# Fitting a nanobody to a CHY-type domain

The target is a CHY-type domain-containing protein: MDTAGPAVKGLDVTALTQCAHWHSPRDIIAIRHKCCGEYYACISCHEALAGHAPLTWPRAERETKAVLCGKCRHELTIEEYLSCVSVCPGCQAEFNPGCSNHYHLYFEM

The starting nanobody, numbered sequentially along its chain: QVKLEESGGGLVQAGGSLRLSCAASGRTSDILSVGWFRQTPGKERELVAAILIISDFAHYADSVKGRFTISRDNAKSTVYLQMNSLKPEDTAVYYCAAKGLNGSFVYWGPGTQVTVSS

Every structure and binding outcome described here comes from computational prediction rather than measurement.

## CDR2 and its neighbours on the target

The first mutation is F57H. The binder's Phe57, in CDR2, rests against the target's Glu79, Glu80 and Ser83. The change is predicted to hurt binding badly, and the variant has no reliable bound position. Glutamates have nonpolar stems beneath their charged tips, and a phenyl ring probably covers these better than a smaller, more polar imidazole. The starting design remains the template for further mutations.

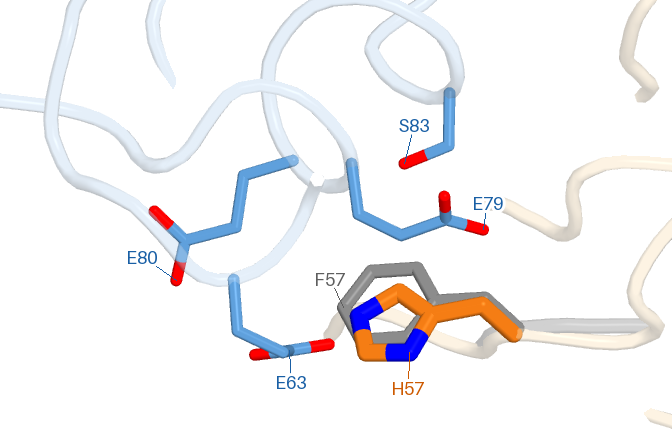
F57H beside the target's Glu79, Glu80 and Ser83, with the old side chain in gray, the new one in orange and target residues in blue. Each close-up shows one of several predicted models, with close polar atoms joined by dashes; the text follows the consensus of the predictions, so the two can differ.

A50T alters a CDR2 alanine that only grazes the target's Ser83, Cys84 and Val85. Predicted binding drops sharply, with no convincing placement of the binder. Light contact need not mean spare room: threonine's extra methyl and hydroxyl may crowd a spot where the proteins come close. Ala50 stays.

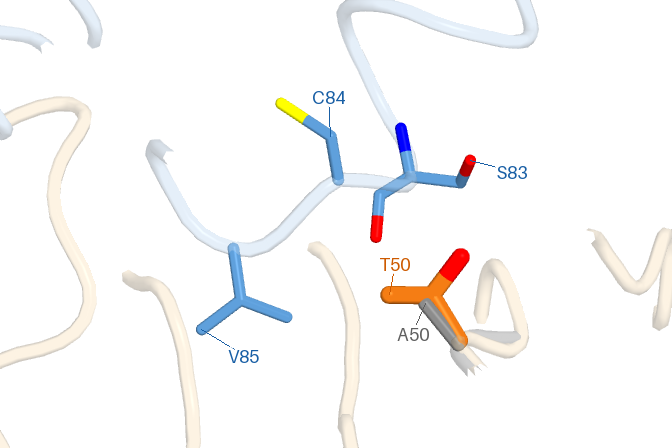
A50T laid onto the template's pose, near the target's Ser83, Cys84 and Val85.

Also in CDR2, I54E replaces an isoleucine that just brushes the target's Arg62. This variant is predicted to be a stronger binder than the template. Glu54 forms salt bridges with the target's Arg59 and Arg62, while in CDR3 the backbone of Gly103 gains a hydrogen bond to the target's Asn101. The likely benefit is charge pairing, since isoleucine has little to offer a positive patch. The variant becomes the template.

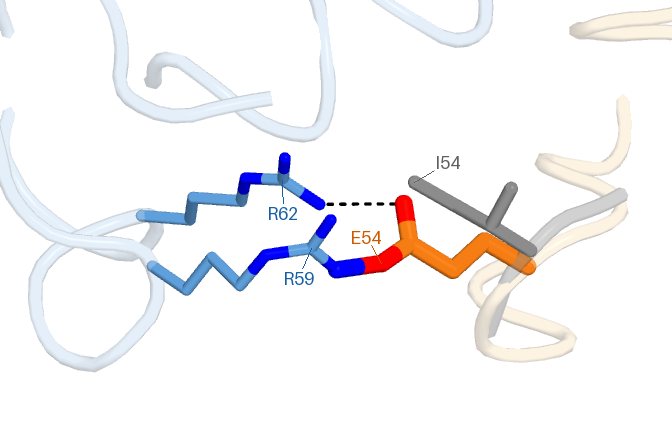
I54E with the target's Arg59 and Arg62.

F57I returns to the binder's Phe57, which in this template lies against the target's Glu79 and Glu80. Modelled with the target, the variant looks like a much weaker binder. Ile57 reaches only Glu79, and the bond from the binder's Gly103 to the target's Asn101 disappears. Together with the histidine result, this suggests that the site needs a side chain that is both broad and nonpolar. Phe57 is retained.

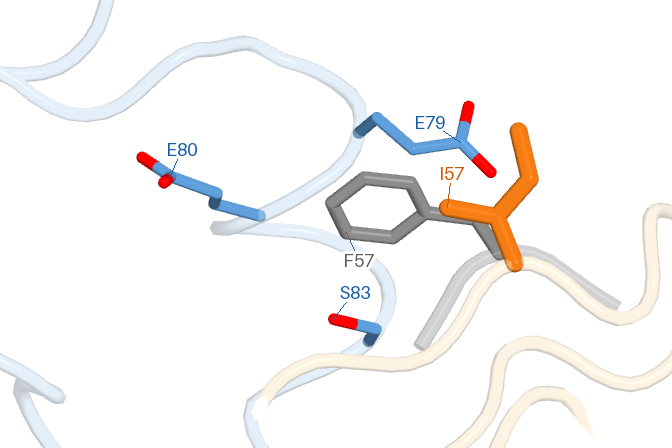
F57I alongside the target's Glu79, Glu80 and Ser83.

## The CDR3 backbone

G103I adds a side chain to a CDR3 glycine whose backbone hydrogen-bonds to the target's Ser100 and Asn101. With it, predicted affinity rises. Ile103 keeps the bond to Ser100 but not the one to Asn101, and nearby contacts rearrange. The binder's Gly100 and Asn102 gain backbone hydrogen bonds to the target's Ser100, while its Leu101 trades such a bond for packing against the target's Tyr103.

The new side chain makes no notable contact itself, so the benefit may be indirect: replacing flexible glycine could steady the loop in a useful shape. G103I joins I54E in the template.

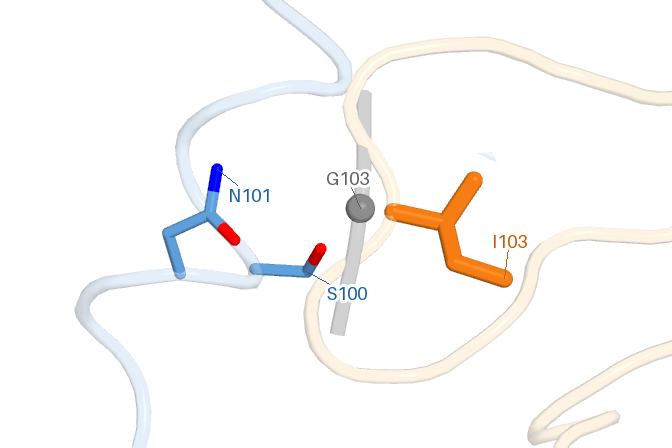
G103I next to the target's Ser100 and Asn101.

## CDR2 and CDR1 around the target's Ser83 and Tyr103

H59S shortens a CDR2 histidine that hydrogen-bonds to the target's Ser83 and leans on Cys84 and Pro89. The predicted effect on binding is neutral. Ser59 retains only a glancing contact with Ser83, so the histidine's interactions apparently contribute less than their appearance suggests. The template keeps His59.

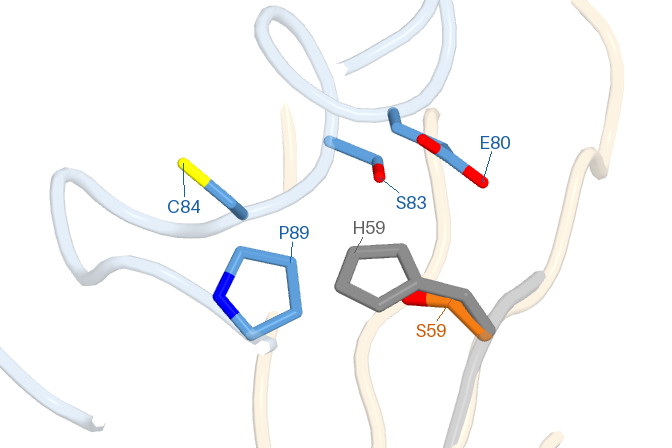
H59S among the target's Glu80, Ser83, Cys84 and Pro89.

In CDR1, L32R replaces a leucine that sits against the target's Tyr103. The change is expected to damage binding severely, and no dependable complex emerges. Arginine probably brings too much length and charge to a patch suited to a compact nonpolar group. Leu32 stays.

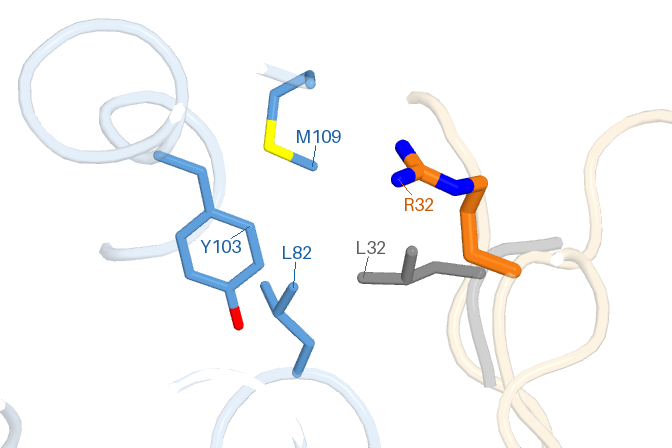
L32R near the target's Leu82, Tyr103 and Met109.

One position along, S33L swaps out a serine nestled against the target's Ser83. Computed binding drops steeply, leaving the binder's position uncertain. The small serine likely lets CDR1 approach the target closely, and leucine would get in the way. The mutation is discarded.

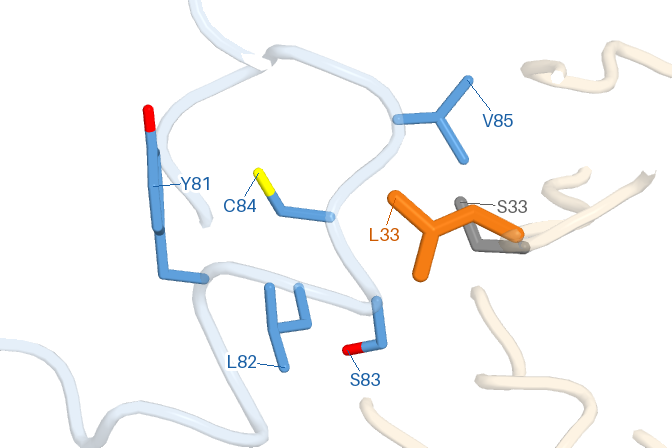
S33L laid onto the template's pose, beside target residues Tyr81 through Val85.

L32I exchanges the CDR1 leucine touching the target's Tyr103 for its isomer. The variant is predicted to be comparable to the template. Ile32 makes the same contact, which suggests that size and nonpolar character matter more here than where the side chain branches. The template is unchanged.

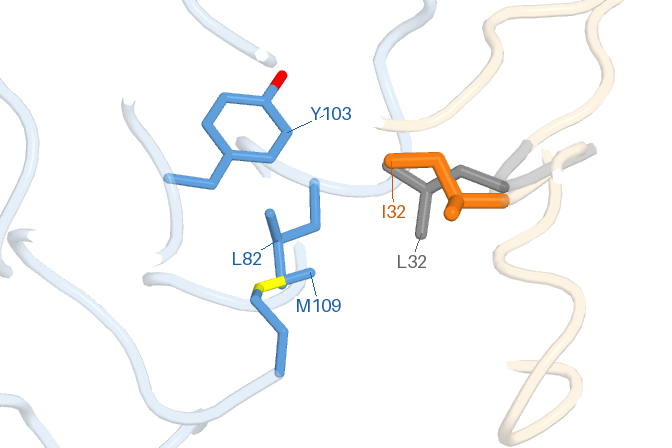
L32I with the target's Leu82, Tyr103 and Met109.

S33R puts a long, positive side chain in place of the CDR1 serine that contacts the target's Ser83. In the model, this looks like a far weaker binder, without a trustworthy bound arrangement. The target's Glu80 is nearby, but any attraction to it seems unable to offset the added bulk. Ser33 remains.

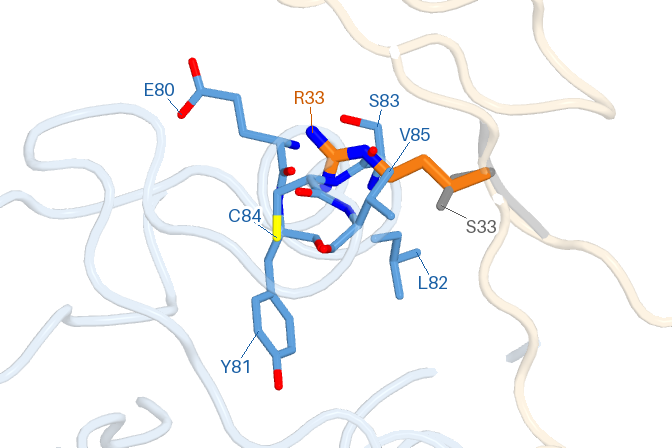
S33R laid onto the template's pose, near target residues Glu80 through Val85.

## Serines in CDR3 and CDR1

S104Y changes a CDR3 serine that hydrogen-bonds to the target's Asn101. When tyrosine goes in, predicted affinity falls. Tyr104 settles against the target's Gly98 and no longer bonds to Asn101. A ring lying on glycine is apparently a poor exchange for a short, well-placed polar contact, and Ser104 is kept.

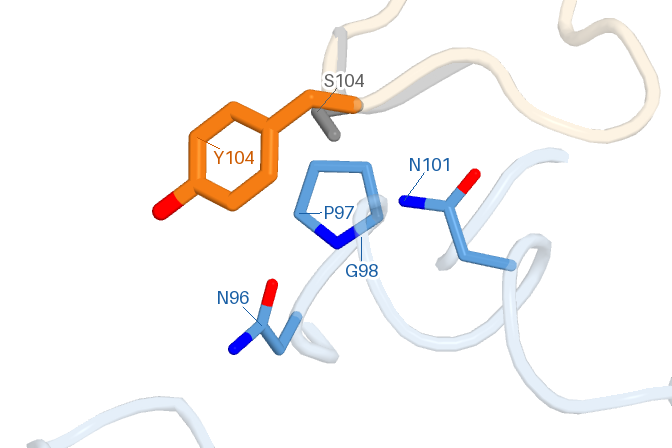
S104Y beside the target's Asn96, Pro97, Gly98 and Asn101.

S33M offers a flexible, unbranched side chain where the binder's Ser33 meets the target's Ser83. The prediction is a large loss of binding, again with no well-defined complex. Leucine, arginine and methionine differ in shape and charge, but all are much bigger than serine, making lack of space the simplest explanation. The template keeps its serine.

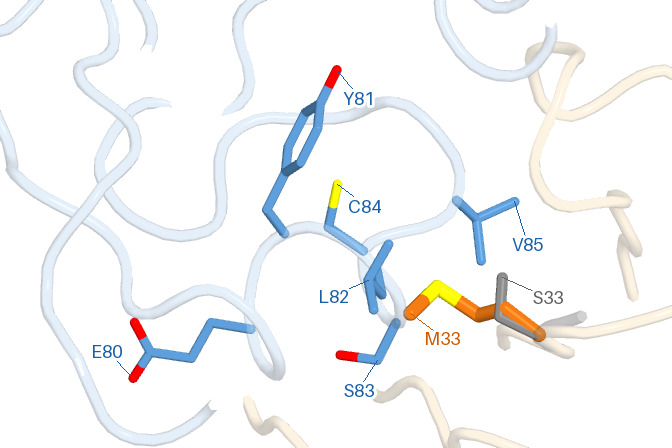
S33M laid onto the template's pose, next to target residues Glu80 through Val85.

## Along CDR2 and CDR3

I51G removes the side chain of a CDR2 isoleucine that makes only marginal contact with the target's Ser83. The change is predicted to make little difference to binding. Gly51 skims Ser83 in the same way. Elsewhere, the binder's Leu32 gains contact with the target's Met109, while His59 loses its hydrogen bond to Ser83 and its packing on Cys84. The isoleucine seems to do little at the interface, though it may support the nanobody's fold, and it stays in the template.

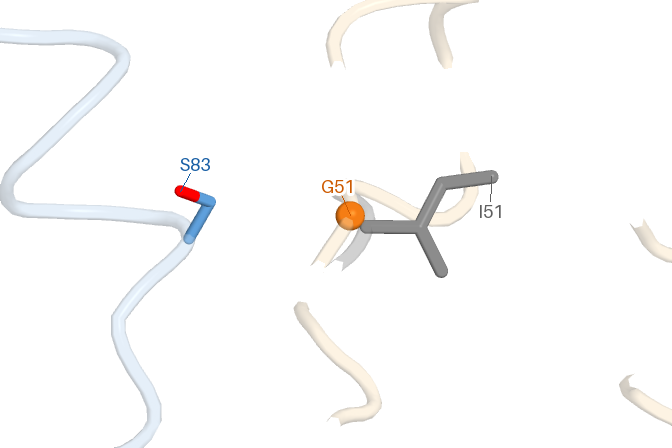
I51G near the target's Ser83.

I103H revisits the CDR3 isoleucine whose backbone bonds to the target's Ser100. Predicted binding stays about level. The backbone of His103 bonds to both Ser100 and Asn101 of the target, while the binder's Ser104 loses its bond to Asn101. That such different side chains perform alike fits the idea that this position works through backbone shape. Ile103 is retained.

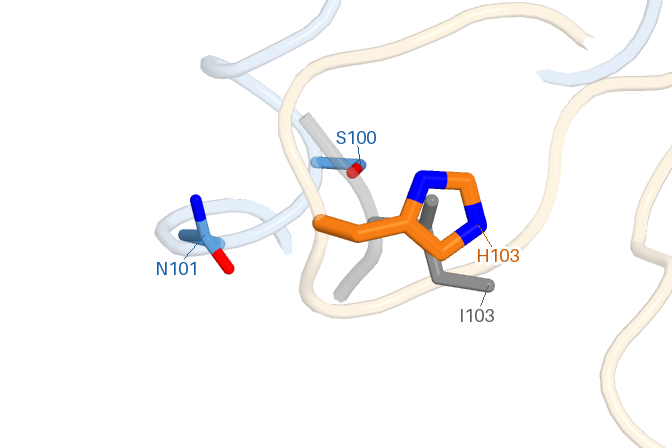
I103H with the target's Ser100 and Asn101.

K99H alters a CDR3 lysine that lies across the target's Val85 and Pro97, hydrogen-bonding to the Pro97 backbone and to Ser100. The variant is predicted to bind more strongly than the template. His99 preserves the packing and the bond to Pro97, but gives up the one to Ser100. The binder's Asn102 gains a backbone-to-backbone hydrogen bond with the target's Ser100, and its Leu32 picks up the target's Met109. In the framework, Leu47 loses contact with the target's Cys84.

A more rigid, mostly uncharged ring may suit the nonpolar valine and proline better than lysine does, though the contacts alone do not settle the cause. K99H is carried into the template.

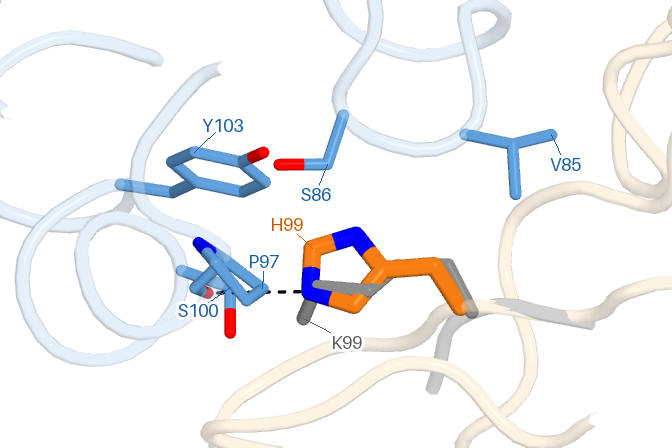
K99H among the target's Val85, Ser86, Pro97, Ser100 and Tyr103.

A50Y places a large ring at the CDR2 alanine, which now lightly touches the target's Ser83 and Val85. The modelled variant appears much weaker as a binder and cannot be placed with confidence. As with threonine, the likely problem is crowding, and Ala50 stays.

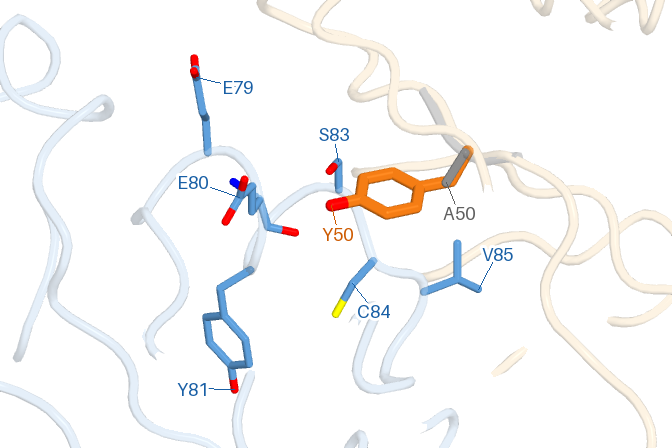
A50Y laid onto the template's pose, near the target's Glu79, Glu80, Tyr81, Ser83, Cys84 and Val85.

## The whole interface

The best design carries I54E/K99H/G103I. It has a confidently modelled interface and is predicted to bind far better than the starting nanobody.

Its sequence is: QVKLEESGGGLVQAGGSLRLSCAASGRTSDILSVGWFRQTPGKERELVAAILIESDFAHYADSVKGRFTISRDNAKSTVYLQMNSLKPEDTAVYYCAAHGLNISFVYWGPGTQVTVSS

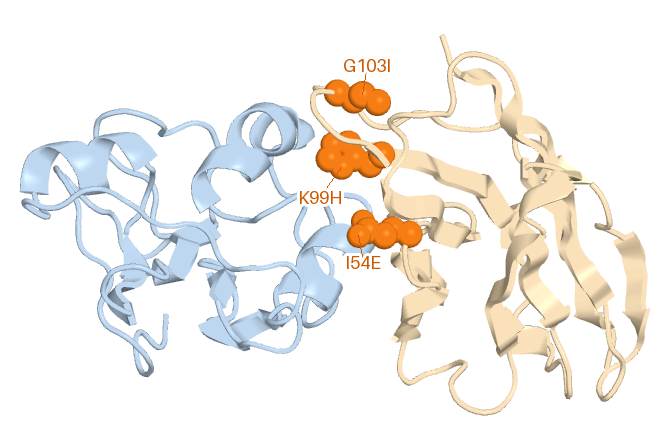
The final complex, with the target in pale blue, the binder in pale orange and the side chains changed from the start as orange spheres.

## What this target wants

Around the target's Ser83 and Val85, the predictions favor small residues at binder positions 33 and 50, flanked by nonpolar packing. Position 57 does best with phenylalanine over the target's Glu79 and Glu80, and position 32 with leucine or isoleucine against its Tyr103. The binder's Leu52 also contacts the target's Leu82 and Ser83, and its Phe37 and Val106 contact Val85, although these positions are untested.

The target's Arg59 and Arg62 favor a negative partner, supplied by the binder's Glu54. In CDR3, the predictions prefer histidine at 99 against the target's Val85 and Pro97, and a small hydrogen-bonding serine at 104 near its Asn101. Isoleucine or histidine at 103 suits a loop that holds the target's Ser100 through backbone hydrogen bonds. Binder positions 51 and 59 appear more forgiving.

The predictions argue against added bulk at binder positions 33, 50 and 104, arginine at 32, and a smaller or more polar substitute for Phe57.